Substitutions in a minibinder against a phosphoribosyltransferase domain-containing protein

The target is a phosphoribosyltransferase domain-containing protein.

Target sequence: MAAKKNIPEAWKNQWSKFMFNFFDYLPTKYEANKREWSIRRMIWDFKDGKRSASVAELVAKKMREQFGAEVCNVTLVCIPASSGEKNEIRYKAFAEEVARMTGCRNAYKAITIEGGRLAIHETKAAKTVQTVEVIKFDKRFFKGKKCLVFDDILTQGHSYARFACALETLGAEVLGGYFLGKTILL

Starting binder: GLTLSEAIREVKDAMVKLIRKKGGKIVSVDVLKLPDNRAALTILPEKGDLLIMIIFTIKSDVPNDN

Predicted complex (target, then binder):
Amino acid sequence: MAAKKNIPEAWKNQWSKFMFNFFDYLPTKYEANKREWSIRRMIWDFKDGKRSASVAELVAKKMREQFGAEVCNVTLVCIPASSGEKNEIRYKAFAEEVARMTGCRNAYKAITIEGGRLAIHETKAAKTVQTVEVIKFDKRFFKGKKCLVFDDILTQGHSYARFACALETLGAEVLGGYFLGKTILL
Amino acid sequence: GLTLSEAIREVKDAMVKLIRKKGGKIVSVDVLKLPDNRAALTILPEKGDLLIMIIFTIKSDVPNDN
Repeated sequence: MAAKKNIPEAWKNQWSKFMFNFFDYLPTKYEANKREWSIRRMIWDFKDGKRSASVAELVAKKMREQFGAEVCNVTLVCIPASSGEKNEIRYKAFAEEVARMTGCRNAYKAITIEGGRLAIHETKAAKTVQTVEVIKFDKRFFKGKKCLVFDDILTQGHSYARFACALETLGAEVLGGYFLGKTILL
Repeated sequence: GLTLSEAIREVKDAMVKLIRKKGGKIVSVDVLKLPDNRAALTILPEKGDLLIMIIFTIKSDVPNDN
């Protein structure tokens, strides 16, 4: 609920940009028909790296339609998965294929994910932390780039807004977001 | 004991200290609370090639000592 949290103004600015979802994602707490089940399975398969080429084709087609001749000046930036291993499975081949199909710039190598309690292990705070994810962005890569942010599932848009704001801190321009699915509530 | 906000602040301070100890001055630090006892810490060092975002989860049983 927005009423329980102070939403930064910078996040609201990110939400005013285009945010396009390819499918509606019905959470598993609801009963689903055949089509809703096929969307669930497609998204779950994508998370596991099983549909990278077909999802890339969808994204590439939308990018060419939306950006036309300027698509080669767009940088595709995937919001990383929770670990480097999961991120590689989910996004490496996908981002490469989108770039091949469109000529867009591929940011996959400019963002790295390190699971790491070790850095915090020797502090008093280590007792209070259960998990740590460290995401590193290459500052020189992102400066001046026009970024299209991609994520697998859109819910409230908090991860998107946080990630987009980080890119703009680096001197990038975030154009908007594409999302494979958007969570719906009945 | 620490409240959730105090625990988040201690993690921030510890990570900032580690980055400074490794030789960096810091241009900015941003801390945002997230759902489910999580927080995001975004650090921009003055030198070097990286912006660092740290997403962490505070244990749900964090003690509430006075």

All structures and shifts in binding described here are computational predictions, and none has been checked by experiment.

Trial 1 makes P35Q and T57F, and the result ranks worse than the starting design, which remains the current lead. The binder's Thr57, in strand 3, pairs its backbone with target Gln130 and Thr131, rests against Gln130 and forms a further hydrogen bond to Thr131. Phenylalanine keeps only the backbone bond to Gln130, while Gln35 in binder strand 1 merely grazes target Gln156. Frayed strand pairing is a plausible cause.

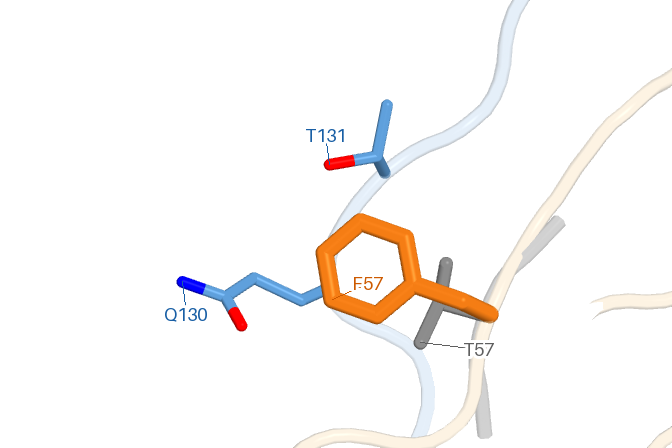
T57F beside target Gln130 and Thr131, with the old side chain gray, the new one orange and target residues blue. These views use one predicted model apiece and draw its polar contacts as dashes; only those that persist from model to model count as bonds in the text.

Trial 2, with D49R and I58N, scores below the current lead. The binder's loop residue Asp49 normally forms a salt bridge with target Arg140, and its Ile58 lies against target Thr128. The variant cannot be placed reliably, so repulsion between the arginines is only a possible explanation.

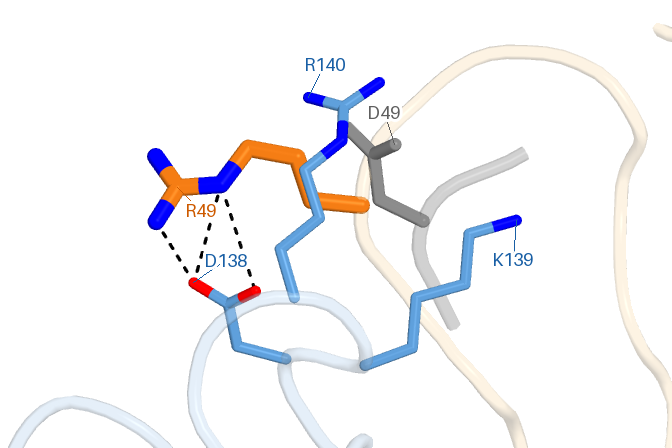
D49R near target Asp138, Lys139 and Arg140.

Trial 3 combines V11W and L51V and is predicted to bind worse. In the current lead, Val11 of helix 1 lightly touches the target, while Leu51 of strand 3 nestles against target Phe137, Thr169 and Leu170. Valine may fall short of that patch, or tryptophan may crowd the helix, but no dependable model of the complex emerges.

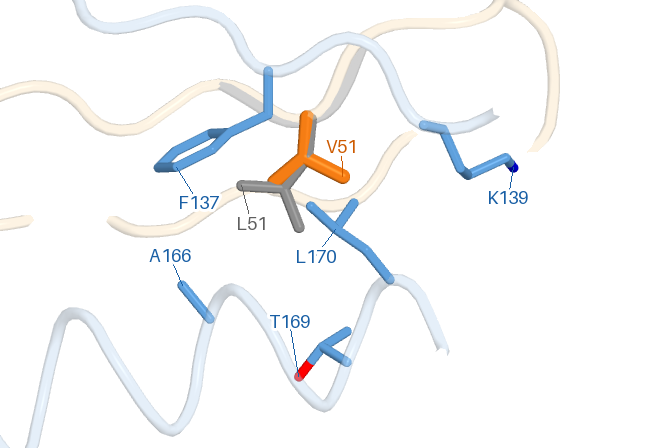
L51V with target Phe137, Ala166, Thr169 and Leu170.

With I55L and F56Y, trial 4 ranks worse. Binder Ile55 pairs its backbone with target Glu133, and binder Phe56 covers target Val129 and Val132. Leucine favors strands less than isoleucine does, and tyrosine brings a hydroxyl to a greasy surface. Either could matter, though the variant's placement is uncertain.

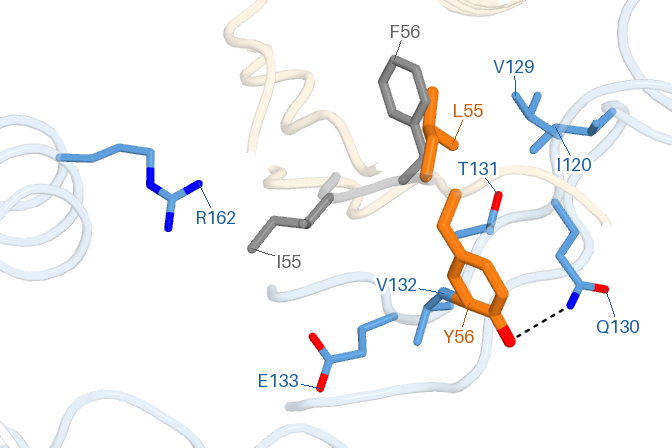
F56Y and I55L near target Val129, Val132, Glu133 and Arg162.

Trial 5 introduces K22E and P35L and ranks better, so both are carried forward in the current lead. Position 22 in binder helix 1 has no lasting target contact before or after, and binder Leu35 only brushes target Gln156. Elsewhere, binder Leu2 gains contacts with target Lys124, Ala125 and Thr128, while binder Ala14 and Met15 lose packing. These contacts do not clearly explain the gain.

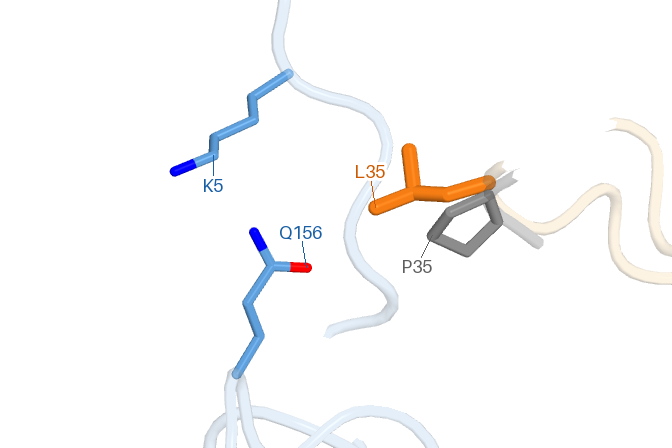
P35L near target Lys5 and Gln156.

M15L and L44I put trial 6 below the current lead in the ranking. Binder position 15 skims target Ala119 either way. In binder strand 2, Leu44 leans on target Lys139, whereas isoleucine does not, and the backbone hydrogen bonds from binder Pro45 and Gly48 to that lysine also disappear. A looser hold there may account for the decline.

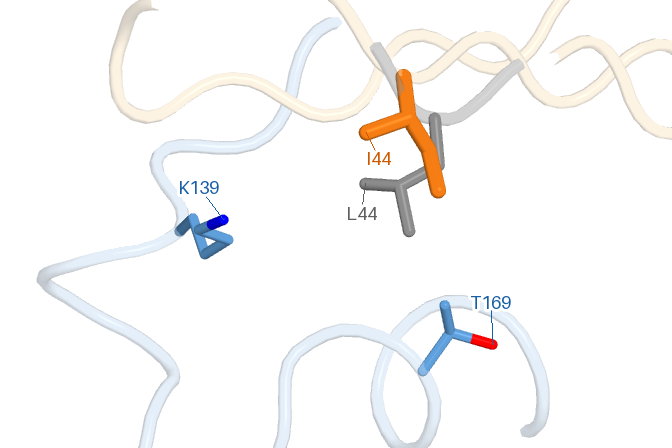
L44I beside target Lys139 and Thr169.

Trial 7, with L35K and L50M, ranks about level with the current lead, and neither substitution is kept. Binder Met50 extends leucine's contact with target Lys136 to Phe137 and Asp138, while binder position 35 stays marginal. Packing returns at binder Ala14, Met15 and Thr57 but is lost at Leu2, so the changes may cancel.

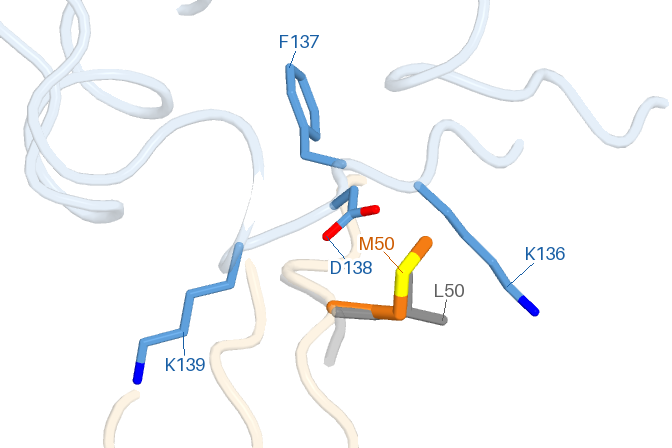
L50M along target Lys136 through Lys139.

Trial 8 makes A14V and A40H and scores far above the current lead, so both are carried forward. In binder helix 1, Ala14 hardly reaches the target, but valine settles against target Ile120 and Thr123, plausibly filling a gap. In binder strand 2, His40 touches target Arg162 less than alanine does, and binder Arg38 no longer sits close to that like charge. Binder Ala7, Met15 and Leu32 also gain packing against target Thr128, Ile120 and His158, respectively. A snugger helix and less repulsion could both help, and neither substitution can be credited alone.

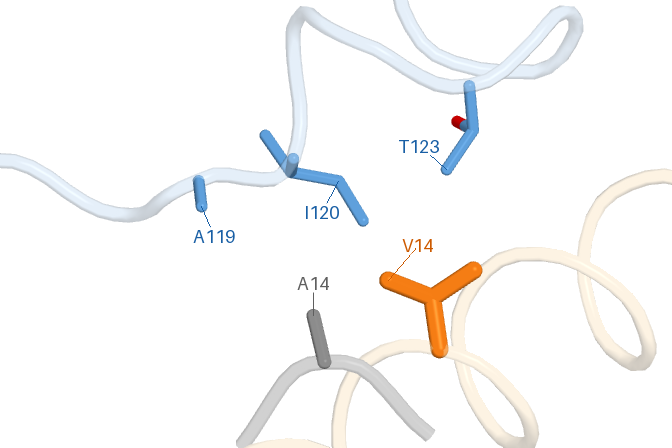
A14V beside target Ala119, Ile120 and Thr123.

Trial 9, carrying D49G and I55V, is predicted to bind far worse than the new current lead. Both binder positions keep their backbone hydrogen bonds. However, glycine gives up the salt bridge and packing with target Arg140, and the shorter valine no longer rests on target Arg162. This suggests that strand pairing needs support from side chains.

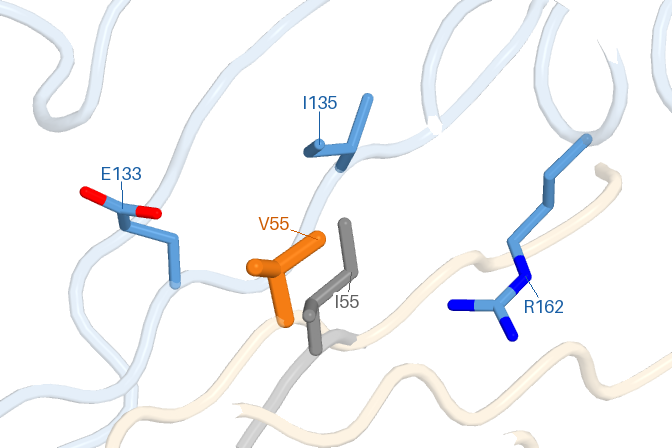
I55V near target Glu133, Ile135 and Arg162.

In trial 10, D49Y and T57S give a design that ranks far worse. Tyrosine removes the charge that complements target Arg140, and serine lacks the methyl group that may help binder Thr57 sit against target Gln130. With no trustworthy placement for the variant, these remain chemical inferences.

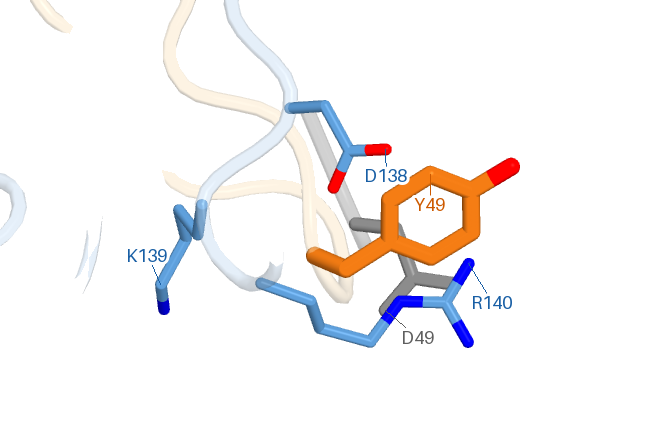
D49Y near target Asp138, Lys139 and Arg140.

Trial 11 pairs A7S with F56Y and scores far below the current lead. Binder Ala7 sits against target Thr128, which serine only grazes. Binder Phe56 now contacts target Leu118 and Val132, and tyrosine keeps only Val132. Each substitution adds a hydroxyl to a nonpolar side chain, which may be costly where it must shed water without finding a partner.

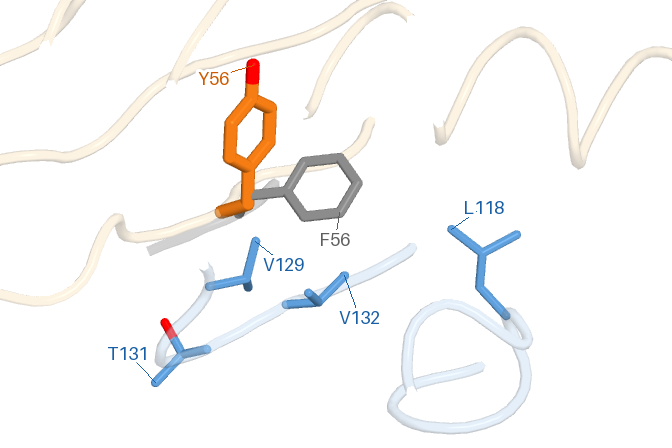
F56Y with target Leu118, Val129, Thr131 and Val132.

Trial 12, with I55W and F56Y, also ranks far worse. A bulky indole replaces the binder isoleucine lying against target Arg162, and the neighboring ring again gains a hydroxyl. The modelled complex is too uncertain to show new contacts. Tyrosine at binder position 56 has accompanied a decline each time, but always with another substitution.

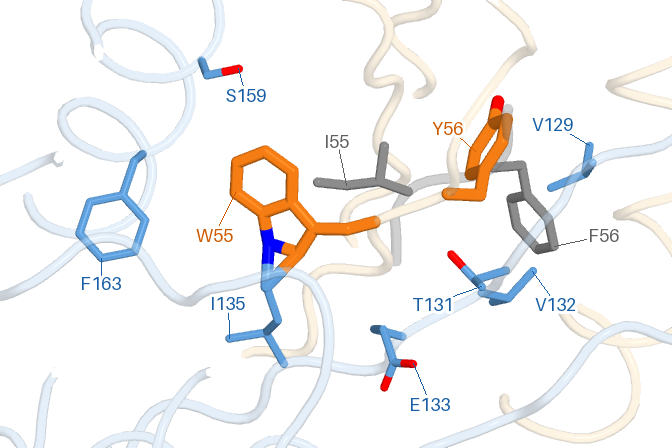
I55W and F56Y near target Val132, Glu133, Ile135 and Phe163.

G48Q and L50F leave trial 13 predicted to bind far worse. Binder Gln48 preserves glycine's backbone bond to target Lys139, and binder Phe50 meets target Lys136 more fully than leucine does. Local contacts therefore offer little explanation. Among mixed changes elsewhere, binder Glu46 loses its salt bridge to target Lys139; the loop may need glycine's conformational freedom.

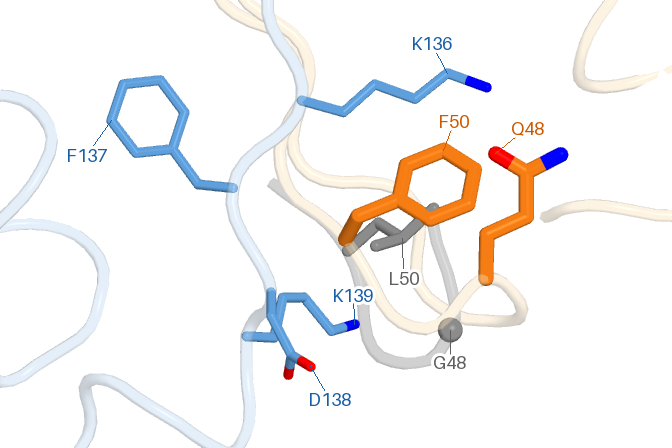
L50F and G48Q along target Lys136 through Lys139.

Trial 14 makes L18K and L51Y and ranks far worse. In the current lead, Leu51 pairs its backbone with target Phe137 and tucks against the target helix at Ala166, Thr169 and Leu170. Tyrosine loses all of this and meets target Val134 and Lys136 instead, suggesting that it does not fit and the strand shifts. Binder Lys18 also loses leucine's faint touch on target Ala119, and other helix 1 contacts fall away.

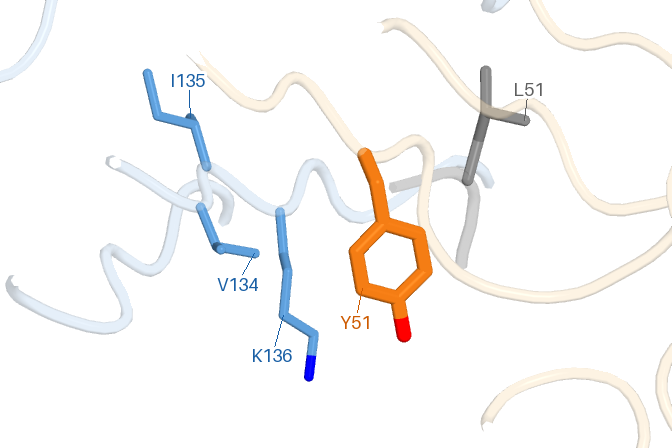
L51Y near target Val134, Ile135 and Lys136, with the old binder laid onto the new pose.

With L44E and E46P, trial 15 scores far below the current lead. Binder Glu44 trades leucine's light contact with target Ala166 and Thr169 for a salt bridge to target Lys139, while binder position 46 loses its own bridge to that lysine. Moving the charge does not appear to compensate, perhaps because proline, which lacks a backbone amide hydrogen, disturbs strand 2.

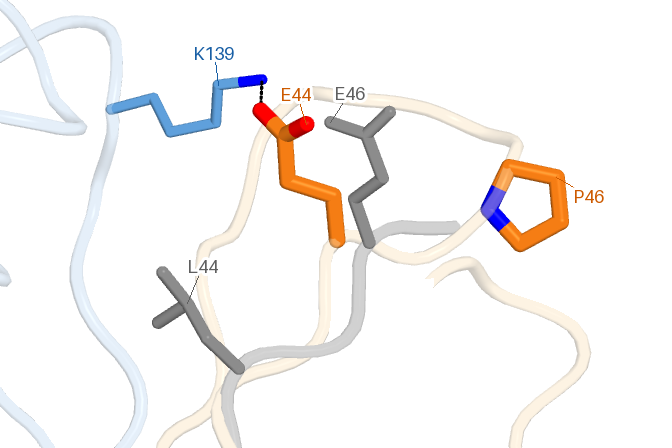
L44E and E46P around target Lys139, with the old binder laid onto the new pose.

Trial 16 introduces G48D and I52Y and ranks far worse. Binder position 48 still bonds through its backbone to target Lys139, and binder Tyr52 lies on target Lys136 as isoleucine does. The direct contacts leave the drop unexplained, although lost packing at binder Ala7, Met15 and Leu32 hints at a wider shift.

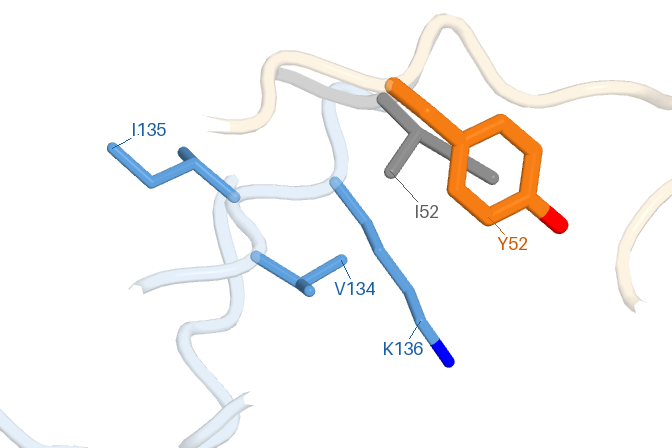
I52Y beside target Val134, Ile135 and Lys136.

Trial 17, with E10L and D49E, is predicted to bind far worse. Binder Leu10 retains glutamate's contacts with target Lys124 and Ala125, though without a negative charge beside the lysine. Binder Glu49 keeps the backbone bond to target Lys139 and still touches target Arg140, but the salt bridge is gone. Side-chain length may matter here as well as charge.

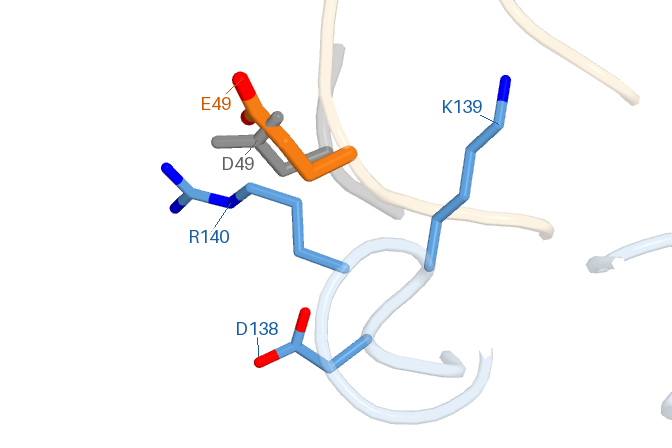
D49E near target Asp138, Lys139 and Arg140.

The best design overall comes from trial 8. It carries A14V, K22E, P35L and A40H, ranks far better than the start and has a confidently predicted interface.

Final binder: GLTLSEAIREVKDVMVKLIRKEGGKIVSVDVLKLLDNRAHLTILPEKGDLLIMIIFTIKSDVPNDN

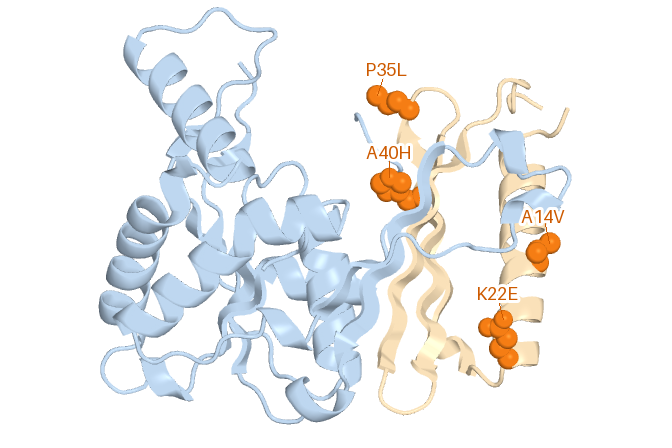
The final complex, with the target pale blue, the binder pale orange and side chains that differ from the start as orange spheres.

The predictions favor a binder whose third strand and adjoining loop pair with the target backbone from Thr128 to Lys139, through binder positions 49, 51, 53, 55, 57 and 59. Because substitutions come in pairs, individual side-chain preferences are inferred. On the binder, they point to Asp49 for the salt bridge with target Arg140, Leu51 for the target helix, Ile55 alongside the unvaried Met53 against target Arg162, Phe56 for target Leu118 and Val132, and Thr57 for target Gln130 and Thr131.

Around that strand, the predictions favor nonpolar binder residues Ala7, Val14 and Met15 facing target Thr128, Thr123 and Ile120, with binder Glu46 and Gly48 holding target Lys139. They disfavor replacing binder Asp49, even with glutamate, or giving up Gly48. Other binder changes to avoid, on this computed evidence, are hydroxyls at positions 7 and 56, proline at 46, and side chains either shorter or much bulkier at 51 and 55.